# Interface chemistry of a nanobody designed against an anti-sigma factor antagonist

The starting design is a nanobody that sits against a largely helical face of an anti-sigma factor antagonist from Succinivibrionaceae.

Target sequence: MQVTTSKLENKTLFAIDGRIDATTAPQLENTMLGKTQEASEAVLVDFSNVEYISSAGLRTMLKLAKLCNSKKLALRLFGLKPNVLEVFKVSGFSGIIKINADLNEALSSL

Starting design: QVQLQESGGGLVQAGGSLRLSCAASGSISSIDLAGWYRQAPGKQREFVAISVVWGFGYAGSVKGRFTISRDNAKNTVYLQMNSLEPEDTAVYYCNVFDGDAEYWGQGTQVTVSA

Binder residues L33, I50, V52 and W54 cover a hydrophobic patch around target L62, F93 and I96, while framework residues Y37 and F47 meet target S91 and G92. Along a basic rim, binder D32 pairs with target K66, binder E102 pairs with R59, and binder F97 lies against R59, L62 and K63.

Numbering is sequential along each chain and follows no antibody scheme. Swaps always name binder residues, and their contacts are target residues. Every structure and outcome here is computed, and none is measured.

## The hydrophobic patch and its basic rim

Trial 1 is I50T+F97W+E102W. Beforehand, I50 rests on G92, F93 and I96, F97 meets R59, L62 and K63, and E102 forms a salt bridge with R59. The modeled complex suggests much looser binding than for the starting design, which remains the incumbent, the best design so far. No reliable pose emerges. Lost hydrophobic surface and crowding by the tryptophans are both possible causes.

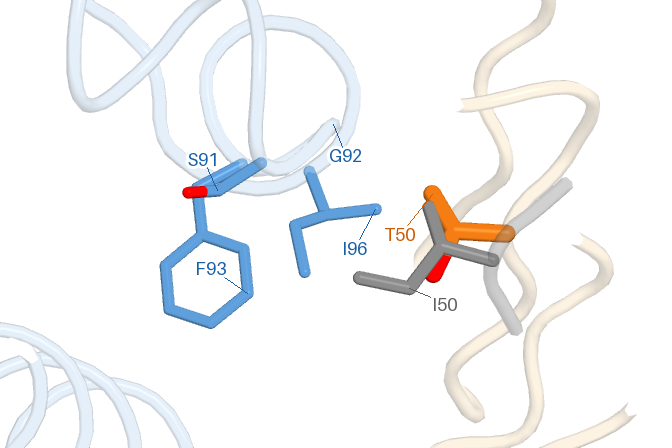
I50T beside target S91, G92, F93 and I96, with the old side chain gray, the new one orange and target residues blue. In every panel, a dashed line is a polar contact in that particular model; only those that persist from model to model count as bonds in the text.

Trial 2, L33E+G99Y+E102P, replaces a leucine on L62 and F93, a glycine grazing K63, and the partner of R59. The predicted outcome is a loss of affinity. E33 keeps L62 and pairs with R59 but leaves F93, and neither Y99 nor P102 holds a contact. Binder D100 gains salt bridges with R59 and K63, while binder D32 and Y37 lose their links to K66 and S91. The new charge pairs apparently do not repay these losses.

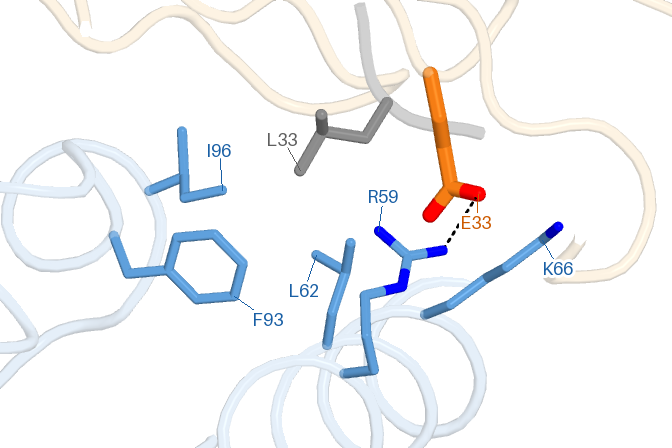
L33E beside target R59, L62, K66, F93 and I96.

Trial 3, D32F+F56Y+G99F, alters the partner of K66 and two marginal residues, F56 near G95 and I96, and G99 near K63. The model reports greatly impaired binding. F32 trades the salt bridge for packing against L62 and K66, F99 also reaches K66, and Y56 stays marginal. Flanking that lysine with two rings may be unfavorable, but no swap is isolated.

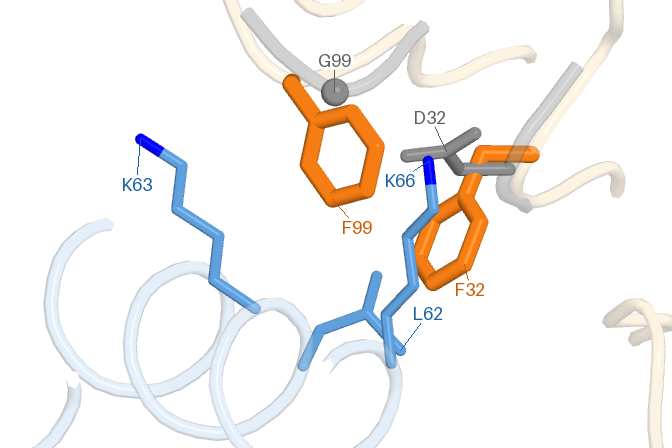
D32F and G99F beside target L62, K63 and K66.

Trial 4, W54Q, replaces a tryptophan that spans L62, A65, K66 and N69 and hydrogen-bonds to the I96 backbone. The modeled complex suggests that binding loosens sharply, and the nanobody has no dependable placement. Glutamine can donate a hydrogen bond, but probably cannot replace the broad surface of the indole.

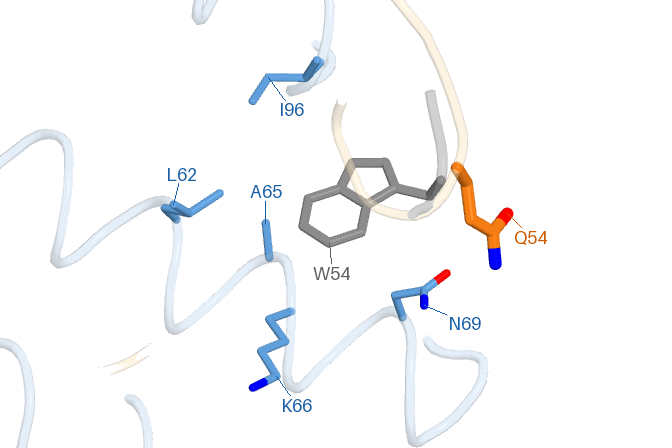
W54Q, laid onto the earlier design's pose, beside target L62, A65, K66, N69 and I96.

Trial 5, I50R, changes only the isoleucine on G92, F93 and I96. The prediction is a large loss of affinity, again without a settled pose. A long, charged side chain is probably hard to bury against this nonpolar surface.

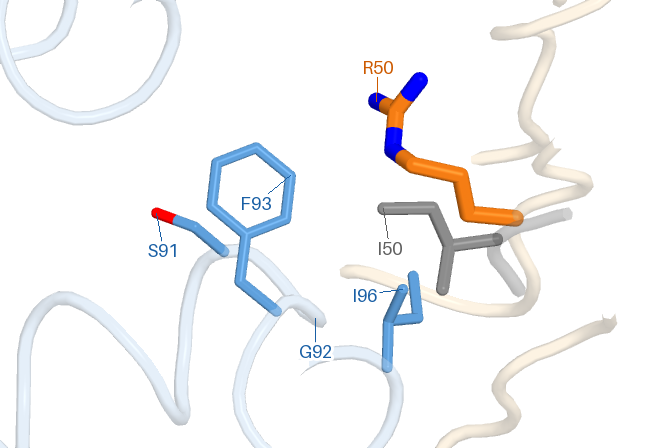
I50R beside target S91, G92, F93 and I96.

## CDR3 and the basic helix

Trial 6, D32W+F97M+E102Y, replaces the acidic partners of K66 and R59 and the ring on R59, L62 and K63. The model reports essentially unaltered binding. W32 lies against L62 and K66, Y102 lies against R59, and M97 only brushes L62. Binder L33, I50 and W54 lose contact with F93, G92 and L62, respectively. Aromatic packing on the rim may offset these losses and the missing salt bridges. The incumbent stays.

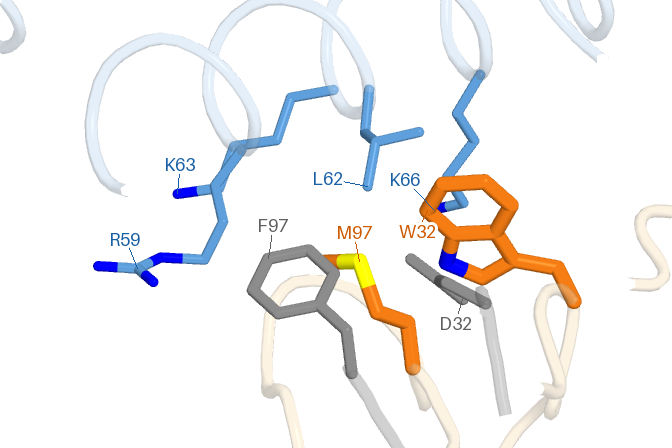
F97M and D32W beside target R59, L62, K63 and K66.

Trial 7, F97S+G99Y+E102Y, changes the same ring, the glycine near K63 and the partner of R59. The modeled complex suggests little change in binding, and the swaps are not kept. S97 barely reaches the target, but Y102 packs and hydrogen-bonds at S55 and R59. Y99 rests on K63, and backbone hydrogen bonds link it to R59 and K63 and binder D100 to R59. This network plausibly compensates for the missing phenylalanine and charge pair.

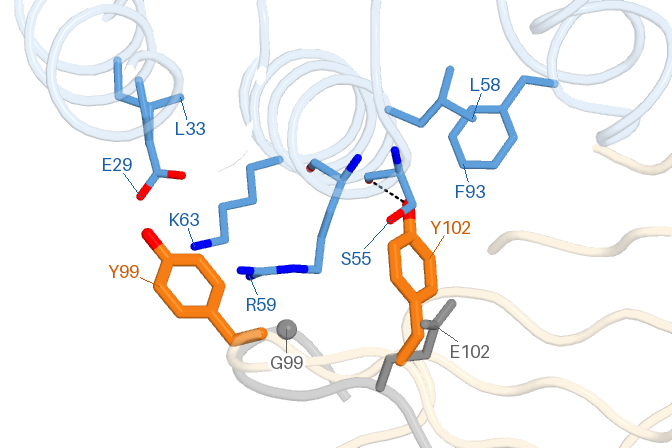
E102Y and G99Y among target residues including S55, R59 and K63.

## CDR2 and the surface around target I96

Trial 8, G55L+F56W+G99Y, enlarges residues that lightly touch I96, the G95 and I96 pair, and K63, respectively. The predicted outcome is a large loss of affinity. L55 reaches I96 and Y99 lies on K63 and K66, but binder W54 loses its L62 contact and its hydrogen bond to I96. The added bulk may unseat the tryptophan, although the responsible swap is unknown.

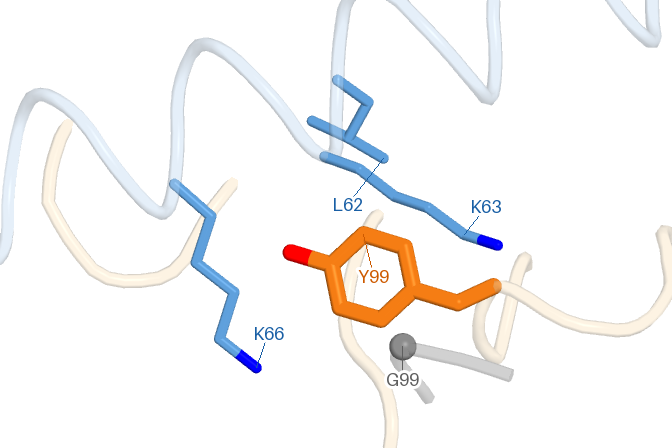
G99Y beside target L62, K63 and K66.

Trial 9, G55A+F56T+A101G, changes the same two residues bordering G95 and I96, plus an alanine with no stable contact. The model reports improved binding, and this design becomes the incumbent. A55 packs against I96, T56 skims G95, and G101 remains free. A methyl group may add contact without disturbing binder W54, though the three swaps share the credit.

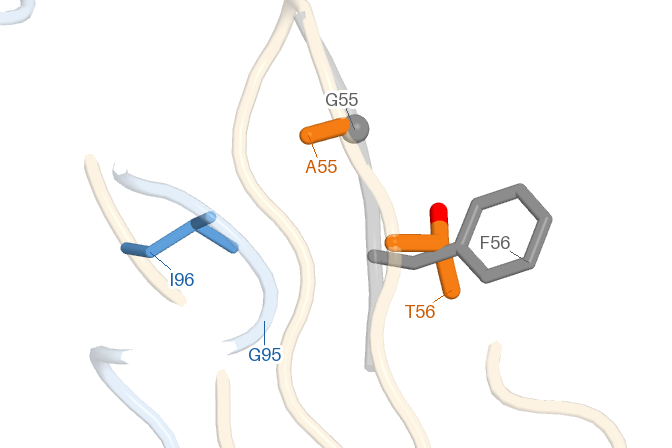
G55A and F56T beside target G95 and I96.

Trial 10, I50S+A55Q+G99E, replaces the isoleucine on G92, F93 and I96, the new alanine on I96, and the glycine near K63. The modeled complex suggests far looser binding, with no trustworthy pose. Serine, like threonine and arginine before it, probably serves position 50 poorly, although the other swaps may contribute.

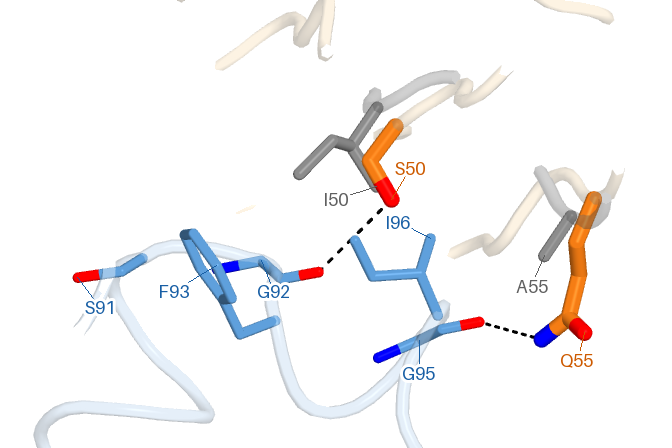
I50S and A55Q beside target S91, G92, F93, G95 and I96.

## CDR1 over target L62 and K66

Trial 11, D32L+L33R+F97Y, alters the partner of K66, the leucine on L62 and F93, and the ring now on R59 and L62. Predicted affinity falls steeply, and the binder's placement is uncertain. Removing an acid and adding an arginine near a basic helix could cause repulsion, but there are no contacts to confirm this.

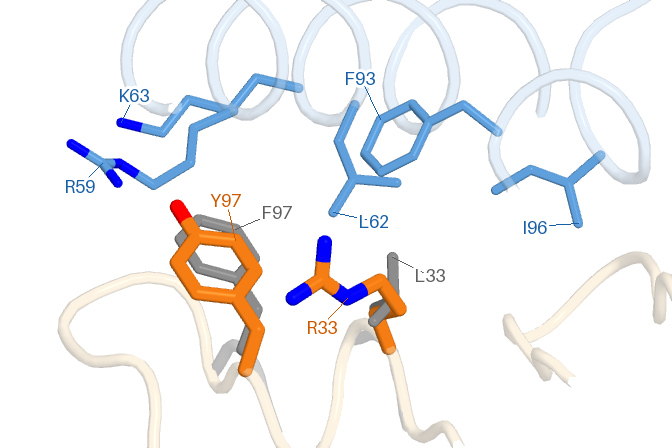
F97Y and L33R beside target R59, L62, K63, F93 and I96.

Trial 12, D32G+L33V+I50L, changes the partner of K66 and both aliphatic residues on F93. The model reports severely impaired binding and no clear pose. Valine and leucine are still hydrophobic, so exact shape may matter here, though glycine could also make CDR1 too flexible.

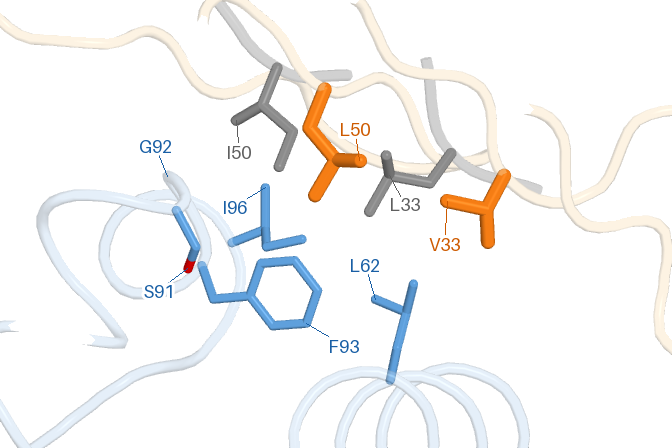
I50L and L33V beside target L62, S91, G92, F93 and I96.

## The margins of the patch

Trial 13, G57D, adds a side chain where glycine only grazes G95. The modeled complex suggests tighter binding, and the swap joins the incumbent. D57 packs against G95 without forming a salt bridge, so the gain may reflect a close fit or a steadier loop.

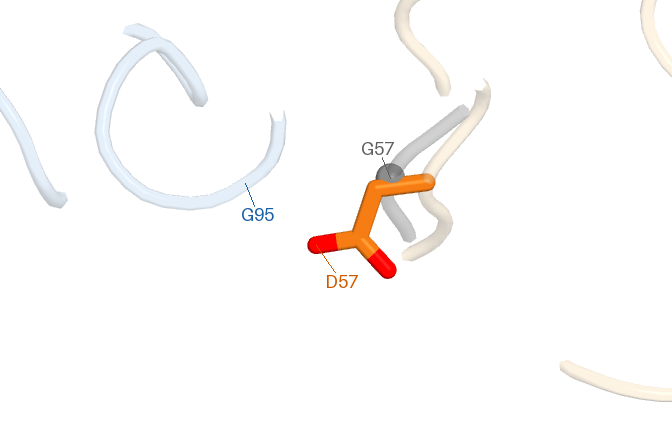
G57D beside target G95.

Trial 14, D57Y, replaces that aspartate on G95. The predicted outcome is a loss of affinity. Y57 touches both G92 and G95, but binder I50 loses F93. The larger ring seems to gain peripheral contact at the expense of central packing.

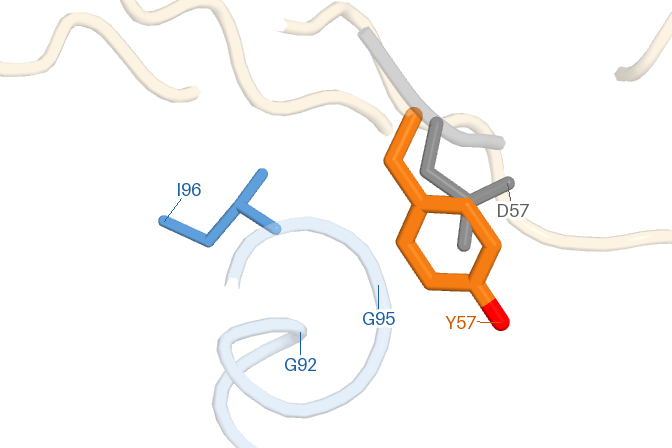
D57Y beside target G92, G95 and I96.

Trial 15, D100E, lengthens an acid that scarcely reaches R59. The model reports about the same binding, and the incumbent keeps D100. E100 holds no lasting contact, which suggests that this side chain contributes little in the present pose.

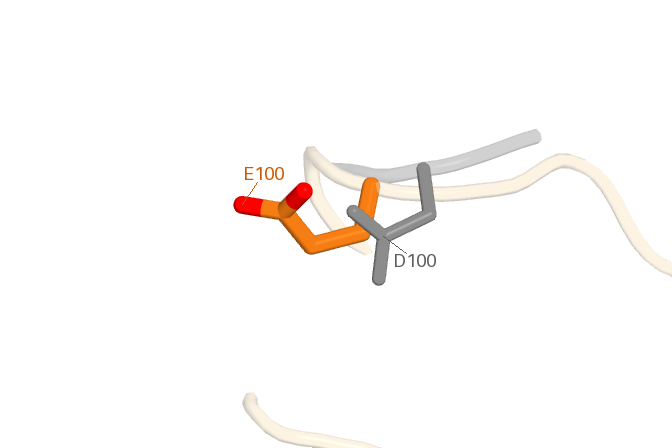
D100E, with no target residue close enough to be drawn.

Trial 16, L33M+V52W+D100Q, replaces the leucine on L62 and F93, the valine on I96, and the acid near R59. The modeled complex suggests much looser binding, and no pose can be assigned with confidence. Tryptophan may overfill the space beside I96, but its effect cannot be separated from the others.

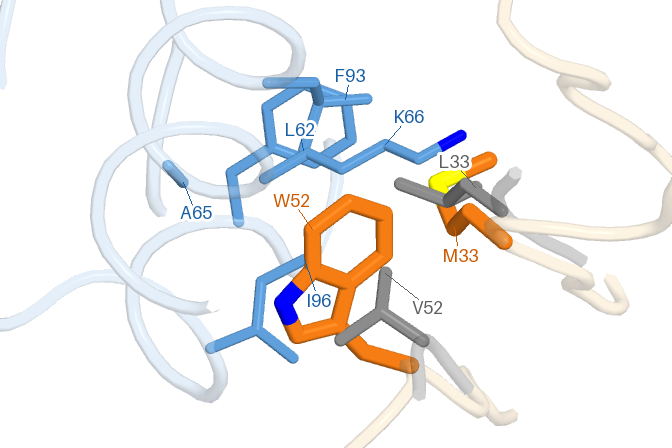
V52W and L33M beside target L62, A65, K66, F93 and I96.

## The interface as a whole

The best design carries G55A+F56T+G57D+A101G. Its interface is modeled with confidence, and it is predicted to bind far better than the starting design.

Final design: QVQLQESGGGLVQAGGSLRLSCAASGSISSIDLAGWYRQAPGKQREFVAISVVWATDYAGSVKGRFTISRDNAKNTVYLQMNSLEPEDTAVYYCNVFDGDGEYWGQGTQVTVSA

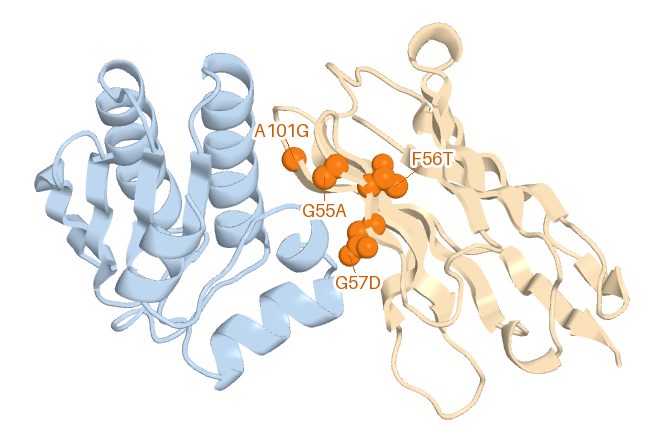
The whole final complex, with the target pale blue, the binder pale orange and side chains that differ from the start as orange spheres.

The predictions favor a preserved hydrophobic center, with binder L33, I50, V52 and W54 over target L62, F93 and I96, and binder Y37 and F47 at target S91 and G92. Single swaps support tryptophan at 54 and isoleucine at 50, whereas the evidence for L33 and V52 comes only from combinations. Beside target G95 and I96, the predictions favor compact side chains: aspartate at 57 and, tested as part of one combination, alanine at 55 and threonine at 56.

The basic rim appears more accommodating. Binder D32 and F97 remain in the best design, but some combinations with aromatic packing on target R59 and a neighboring lysine are predicted to do about as well as the original contacts. What the predictions disfavor is polarity or charge in the hydrophobic center, and peripheral bulk that gains contacts while disturbing binder I50 or W54.